# Designing a minibinder against Thioclava cytochrome C

The starting design is a helical minibinder of 94 residues, set against cytochrome C from Thioclava.

Target: MRKPLLALTLTLAATASFAQSPKDAVDARQGYFDLLGAQMAVLAPMAQGKTEFDAAKAQTAADNIAALAKVDIRPLFVEGTSVDDMMETHAKSEIWSNMDLFGQKLDGLHQAAAEMPAAAGSLDTLQPAVGKLGGACKSCHDEFRAK

Starting design: QSLLEQAREIEPTSDNLERMMDIYTEIMTAAKAELEASGFSEEALAEFAEIEAAASPFNNFFLNFVFSDRDSSEEKLEQLKSKLVAFAETADER

Predicted structure:
């Protein structure tokens, strides 16, 4: 009786090819949000009147935000990577029990981010666009981010 | 439904922050369109300046709120709605 050794090896190779470690997924989404935060650190003070408005710097940050929003980050929220499972994240377990709401929050963030490039040309358009993006961030964090 | 009615009826929650800013933006867009349609008349310029002055308290409070590290508080969200309503009332009177 010969068992098909090939079926076992194919299954193992397939899982190894597509497996992403939970730590790598957490590191990747944290890096994504760090990049986004770096752009907001340019724009938020301008919108608040804490730094002088600079149209060229605002346009660069806005374009970077819109580019980042094109990345689908949902695959980086691997099950078992909540604050209940590990120390390195602030992601609440509610993300996985309420994926429809989490997806709606990410869609809101995506829409606000996509509006940024058109708004960067003047302070009077930048302020409400930064406000909406900040509001989308806060709305998602209030539901899904642990302190 | 008018923008003033929308401002009065909105629930003051963090889920509605983007919608509050949308109401603000629609009011300002309408005010700018009225100014342009007037041909920048002296009367329309004065009315627009009043609307801008009323907008500033809402916009400043909103931006400080959304970039605060503090958790959302019901008191601050109610203050934000109150400032939006006050702005919308000023714009509606014009």
């Amino acid at each position: 009786m010969r068992k098909p050794l090939l079926a076992l090896t194919l299954t193992l190779a397939a899982t190894a090819s597509f497996a992403q470690s939970p730590k790598d997924a957490v590191d990747a989404r944290q890096g994504y949000f760090d990049l986004l935060g770096a752009q907001m650190a340019v724009l938020a003070p301008m919108a608040q009147g804490k730094t002088e408005f600079d149209a060229a710097k605002a346009q660069t940050a806005a374009d970077n935000i819109a580019a980042l929003a094109k990345v689908d980050i949902r695959p980086l929220f691997v099950e078992g990577t909540s604050v209940d499972d590990m120390m390195e994240t602030h992601a609440k377990s509610e993300i996985w029990s309420n994926m429809d709401l989490f997806g709606q929050k990410l869609d809101g963030l995506h829409q606000a981010a996509a509006e940024m490039p058109a708004a960067a040309g003047s302070l009077d358009t930048l302020q409400p666009a930064v406000g909406k993006l900040g509001g989308a961030c806060k709305s998602c964090h209030d539901e899904f981010r642990a302190k | 439904q008018s923008l003033l009615e929308q401002a009065r009826e909105i629930e003051p929650t963090s889920d509605n922050l983007e919608r509050m800013m949308d109401i603000y933006t629609e009011i300002m867009t309408a005010a700018k369109a009225e100014l342009e349609a007037s041909g920048f008349s002296e009367e329309a310029l004065a009315e627009f300046a009043e609307i801008e002055a009323a907008a500033s308290p809402f916009n400043n409070f909103f931006l400080n709120f959304v970039f605060s590290d503090r958790d959302s508080s019901e008191e601050k969200l109610e203050q934000l709605k109150s400032k939006l309503v006050a702005f919308a009332e000023t714009a509606d009177e014009r």

The structures and outcomes described here are computed by a structural model and remain unverified by experiment.

The binder's helix 2 lies along the target's P128 to K138. Its helix 3 places F62, L63, V66 and F67 against a patch that includes the target's M40, A44, A47, G131 and G134, while loops reach the target's S139 and D142. Each variant is made from the incumbent, the best design so far, and compared with it. Mutated positions always belong to the binder.

## Helix 2 and the target's G135 and A136

Q: One variant combines L to D at position 17, E to I at position 18 and S to N at position 68. L17 rests on the target's G135 and K138, E18 on A136, and S68 grazes K138. Is it predicted to bind the target worse?

A: Yes, far worse. I18 lies against the target's G135, A136 and S139, but D17 loses the leucine's packing and sits near the target's D142. N68 makes no lasting contact, and the binder's S14 and D15 each lose a hydrogen bond. Repulsion between the aspartates may contribute, though no mutation is isolated.

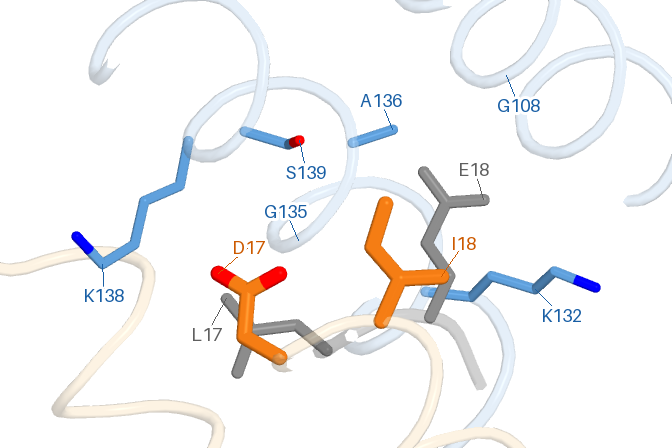
E to I at position 18 and L to D at position 17 near the target's G135, A136 and K138, with old side chains gray, new ones orange and target residues blue. Here and below, any dashes link polar atoms that lie close in one sampled model; the text follows the consensus of the predictions, so the two can differ.

## Helix 3 and the loop after it

Q: F62 covers the target's G131. Is predicted binding diminished by F to E at position 62?

A: Yes, greatly, and the model can no longer place the binder reliably. Glycine has no side chain, so it leaves a stretch of helix exposed for a ring to cover. A carboxylate there would probably shed water without finding a charged partner.

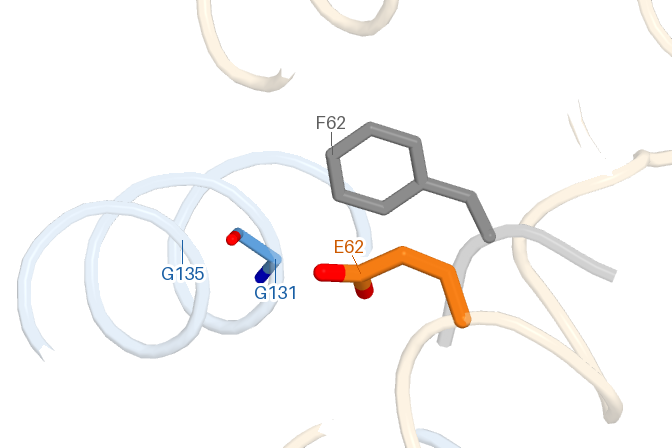
F to E at position 62, with the target's G131 and G135.

Q: R70 makes a backbone hydrogen bond to the target's K138. In the model, does R to E at position 70 tighten or loosen the complex?

A: It tightens the modelled complex, and this variant becomes the incumbent. E70 keeps the same bond, so the contacts do not explain the gain. A negative charge may simply suit the neighbourhood of that lysine better.

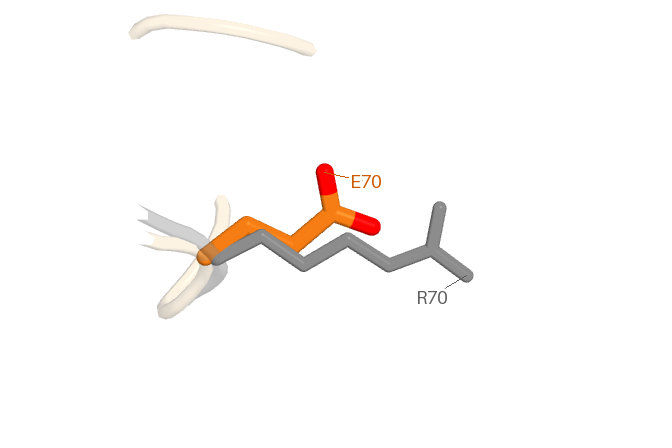
R to E at position 70, with no target residue near enough to draw.

Q: Take L to H at position 63, N to D at position 64 and D to Y at position 69. L63 leans on the target's A47 and Q48, N64 hydrogen-bonds to Q48, and D69 has a backbone hydrogen bond to K147. Is this a predicted improvement over the incumbent?

A: No, it is a large step backward. H63 lies against the target's Q127 and G131, bonding to the backbone of Q127. D64 only brushes Q48, and Y69 has no stable partner. Losing the hold on A47 and Q48 is a plausible cause, but the three effects cannot be separated.

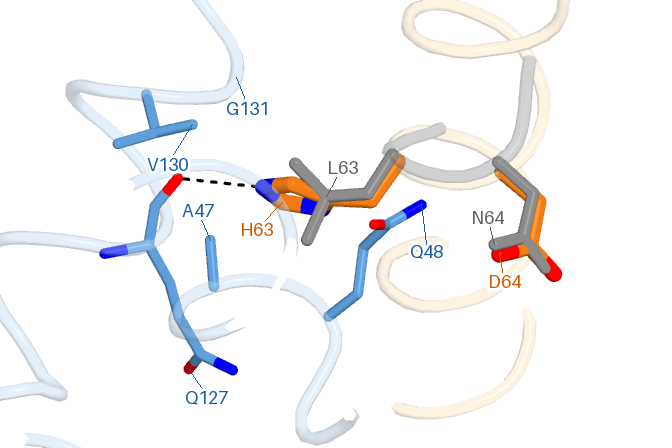
L to H at position 63 and N to D at position 64, with the target's A47, Q48, Q127 and G131.

Q: With F to I at position 62, isoleucine replaces the ring over the target's G131. Is this variant expected to bind worse?

A: Yes, worse. I62 makes no consistent contact, and the binder's V66 comes off the target's K138, although L63 gains a backbone hydrogen bond to Q48. Being hydrophobic seems insufficient here: the shorter, branched side chain probably lacks the ring's reach and flat face.

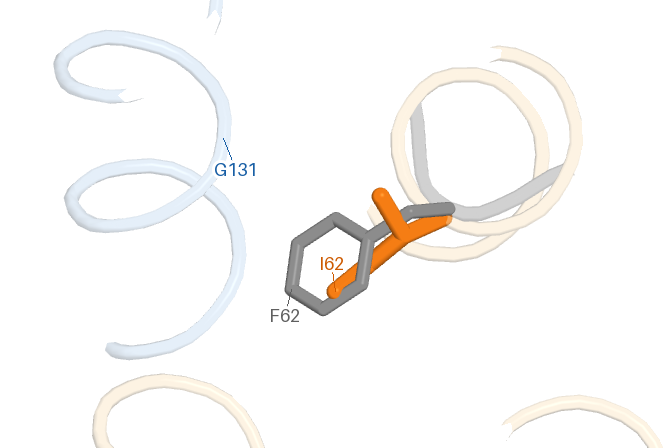
F to I at position 62, beside the target's G131.

## The polar edges

Q: S14 touches and hydrogen-bonds to the target's D142, and has a backbone hydrogen bond to S139. Does S to H at position 14 diminish predicted binding?

A: Yes, it does. H14 keeps the backbone bond and lies against both residues, but the hydrogen bond to D142 disappears. A small hydroxyl apparently meets that carboxylate in a way the bulkier ring cannot.

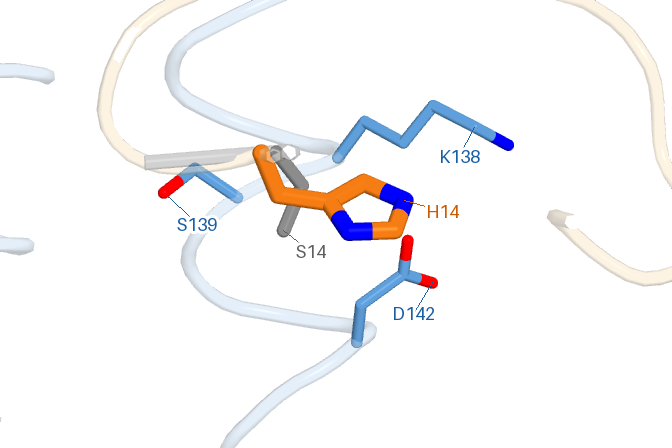
S to H at position 14, with the target's K138, S139 and D142.

Q: Consider N to Q at position 59, S to D at position 68 and D to L at position 92. N59 and S68 only skim the target's Q127 and K138, respectively, and D92 has no regular contact. Do these mutations tighten or loosen the modelled complex?

A: They tighten it, and all three pass into the new incumbent. Q59 rests on and hydrogen-bonds to the target's Q127, which the binder's L63 now touches too. D68 forms a salt bridge with the target's K138, while L92 stays off the interface. Glutamine's reach and aspartate's charge could both help, but neither is tested alone here.

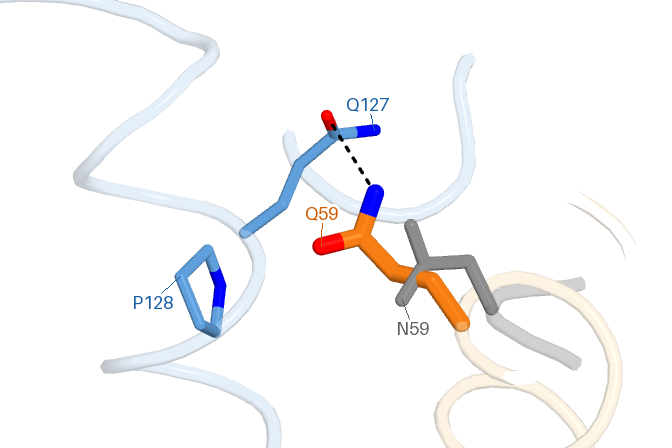
N to Q at position 59, with the target's Q127 and P128.

## Helix 2 and its neighbours around the target's K132

Q: A variant joins L to Q at position 17, M to V at position 21 and F to H at position 62. L17 sits on the target's G135 and K138, M21 on P128 and K132, and F62 on G131. Does the model favor it over the incumbent?

A: No, it is a long way behind. Most of those contacts survive, though Q17 no longer reaches the target's K138. The binder's E18 gains a salt bridge to the target's K132 but leaves A136, and D22 stops packing against K132. Smaller or more polar side chains probably cover this surface less well, with each mutation's share unknown.

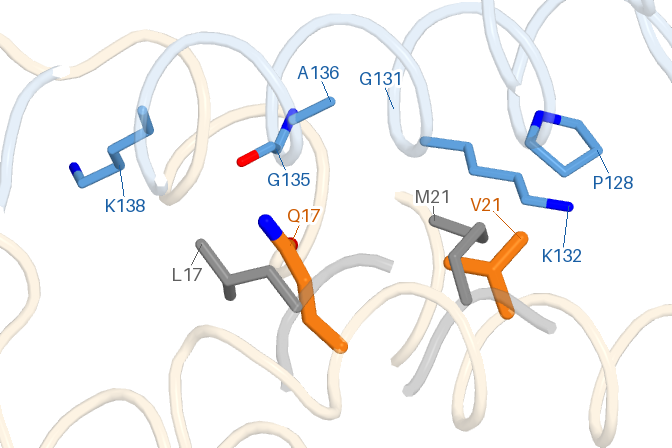
M to V at position 21 and L to Q at position 17, with the target's P128, K132, G135 and K138.

Q: What about E to N at position 18, M to E at position 21 and Q to K at position 59? E18 touches the target's G108, K132 and A136, M21 covers P128 and K132, and Q59 bonds to Q127. Is binding predicted to be worse?

A: Yes, much worse, and no dependable pose emerges. Putting a charge against the target's nonpolar P128 is one suspect, but there are no contacts to check and the mutations come together.

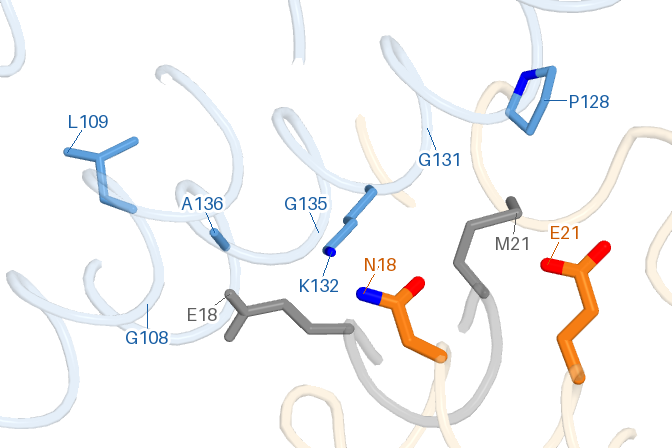
E to N at position 18 and M to E at position 21, with the target's G108, P128, K132 and A136.

Q: Now take S to L at position 14, E to D at position 18 and D to E at position 22. S14 bonds to the target's S139 and D142, E18 contacts G108, K132 and A136, and D22 forms a salt bridge with K132. Is computed binding diminished?

A: Yes, diminished. L14 lies against the target's K138, S139 and D142 without either hydrogen bond. D18 hardly reaches K132, while E22 keeps the salt bridge. New polar contacts from the binder's D68 and D69 do not compensate. The result fits a need for serine at position 14, without isolating it.

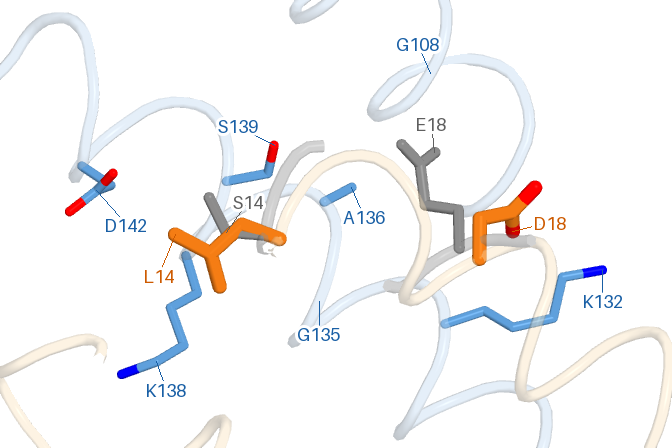
S to L at position 14 and E to D at position 18, with the target's K132, A136, S139 and D142.

## Side chains along the target's Q127 to D142

Q: Q59 rests on the target's Q127 and hydrogen-bonds to it. In the model, does Q to T at position 59 tighten or loosen the complex?

A: Neither; predicted binding is about the same, and the incumbent stays. T59 has no persistent contact, while the binder's K32 gains a salt bridge with the target's D124. The bond to Q127 seems dispensable, or else the new bridge offsets its loss.

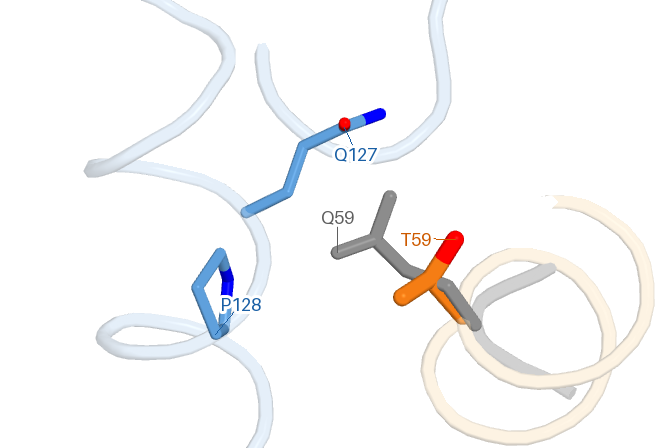
Q to T at position 59, with the target's Q127 and P128.

Q: M21 spans the target's P128 and K132. Is M to L at position 21 a predicted improvement over the incumbent?

A: No, it is a major step backward. L21 touches both residues and adds the target's G131. However, the binder's D22 loses its packing and salt bridge with K132, while E18 gains a bridge to that lysine and leaves A136. Branched leucine probably unsettles a fit that slender, flexible methionine allows.

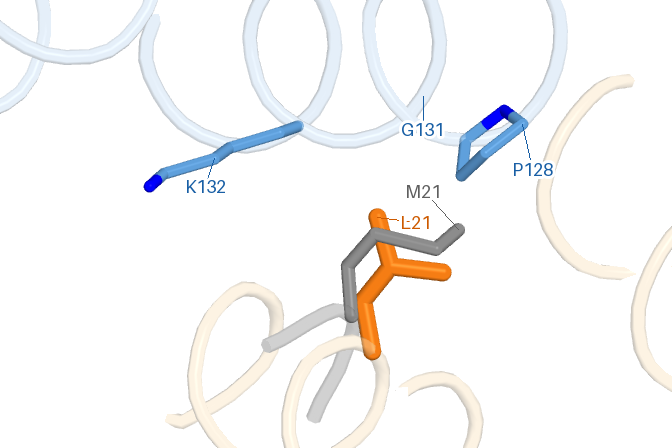
M to L at position 21, with the target's P128, G131 and K132.

Q: E18 lies against the target's G108, K132 and A136. Is E to A at position 18 expected to make binding worse?

A: No, the two are expected to bind about equally, and E18 is kept. A18 touches only the target's K132, while the binder's D71 and S72 gain contacts with the target's K147 and D142, respectively. The glutamate apparently adds little, suggesting that earlier losses involving this position owe more to the accompanying mutations.

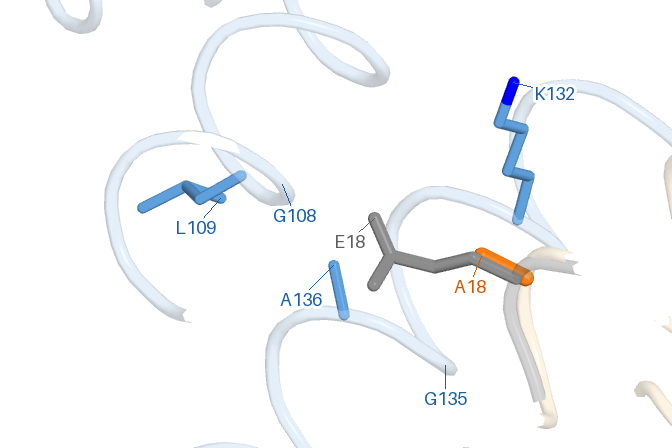
E to A at position 18, with the target's G108, K132 and A136.

Q: D68 forms a salt bridge with the target's K138. Is predicted binding diminished by D to S at position 68, which restores the starting residue?

A: No, it is essentially undiminished, and the incumbent keeps D68. S68 makes a backbone hydrogen bond to K138, and the binder's L63 slips off the target's Q127. The salt bridge thus seems unlikely to explain by itself the gain that came with D68.

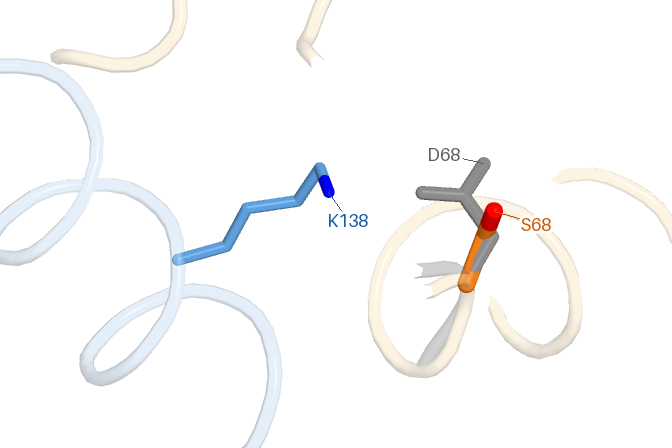
D to S at position 68, beside the target's K138.

Q: Consider L to R at position 17, E to R at position 18 and S to A at position 72. L17 meets the target's G135 and K138, E18 meets G108, K132 and A136, and S72 hydrogen-bonds to D142. Does the modelled complex tighten or loosen?

A: It loosens greatly, leaving the binder's placement uncertain. Two arginines near the target's K132 and K138 could bring crowding and repulsion, and alanine lacks serine's hydroxyl. Which matters most is unresolved.

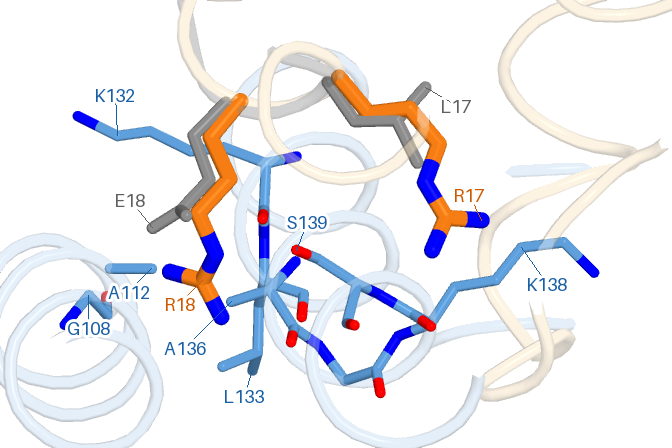
E to R at position 18 and L to R at position 17, overlaid on the incumbent's pose, with the target's K132, A136 and K138.

## The whole interface

The best design carries R to E at position 70, N to Q at position 59, S to D at position 68 and D to L at position 92. It is predicted to bind far better than the start, with a confidently modelled interface.

Final design: QSLLEQAREIEPTSDNLERMMDIYTEIMTAAKAELEASGFSEEALAEFAEIEAAASPFQNFFLNFVFDDEDSSEEKLEQLKSKLVAFAETALER

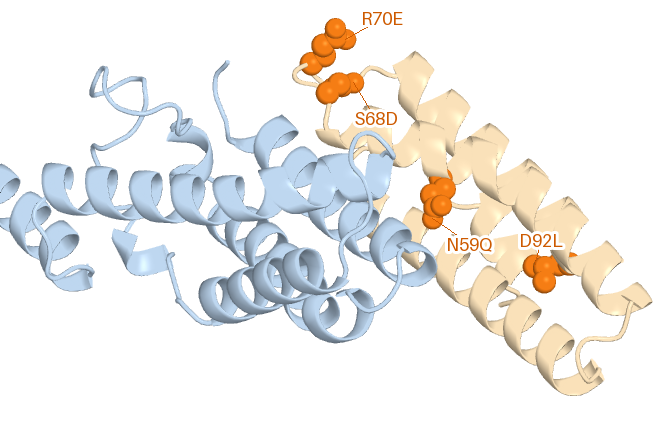
The final complex, with the target pale blue, the binder pale orange and side chains that differ from the start as orange spheres.

Q: What does this target want from a binder?

A: The predictions favor close, nonpolar cover for its glycine-rich helix. The clearest preferences are phenylalanine at position 62 over the target's G131 and methionine at position 21 across P128 and K132. The binder's L17, L63, V66 and F67 complete that surface, although L17 and L63 change only alongside other mutations, and V66 and F67 are untested.

At the edges, the predictions favor a small hydrogen-bonding serine at position 14, facing the target's D142, and glutamate over arginine at position 70. An acid at position 22 pairs with the target's K132, though its value is not isolated. Positions 18, 59 and 68 each tolerate a smaller side chain.

The modelled results argue against charge or branching at positions 21 and 62, bulk at position 14 and, more tentatively, polar or charged residues at position 17. Against this target, even a conservative swap that adds a contact can weaken predicted binding.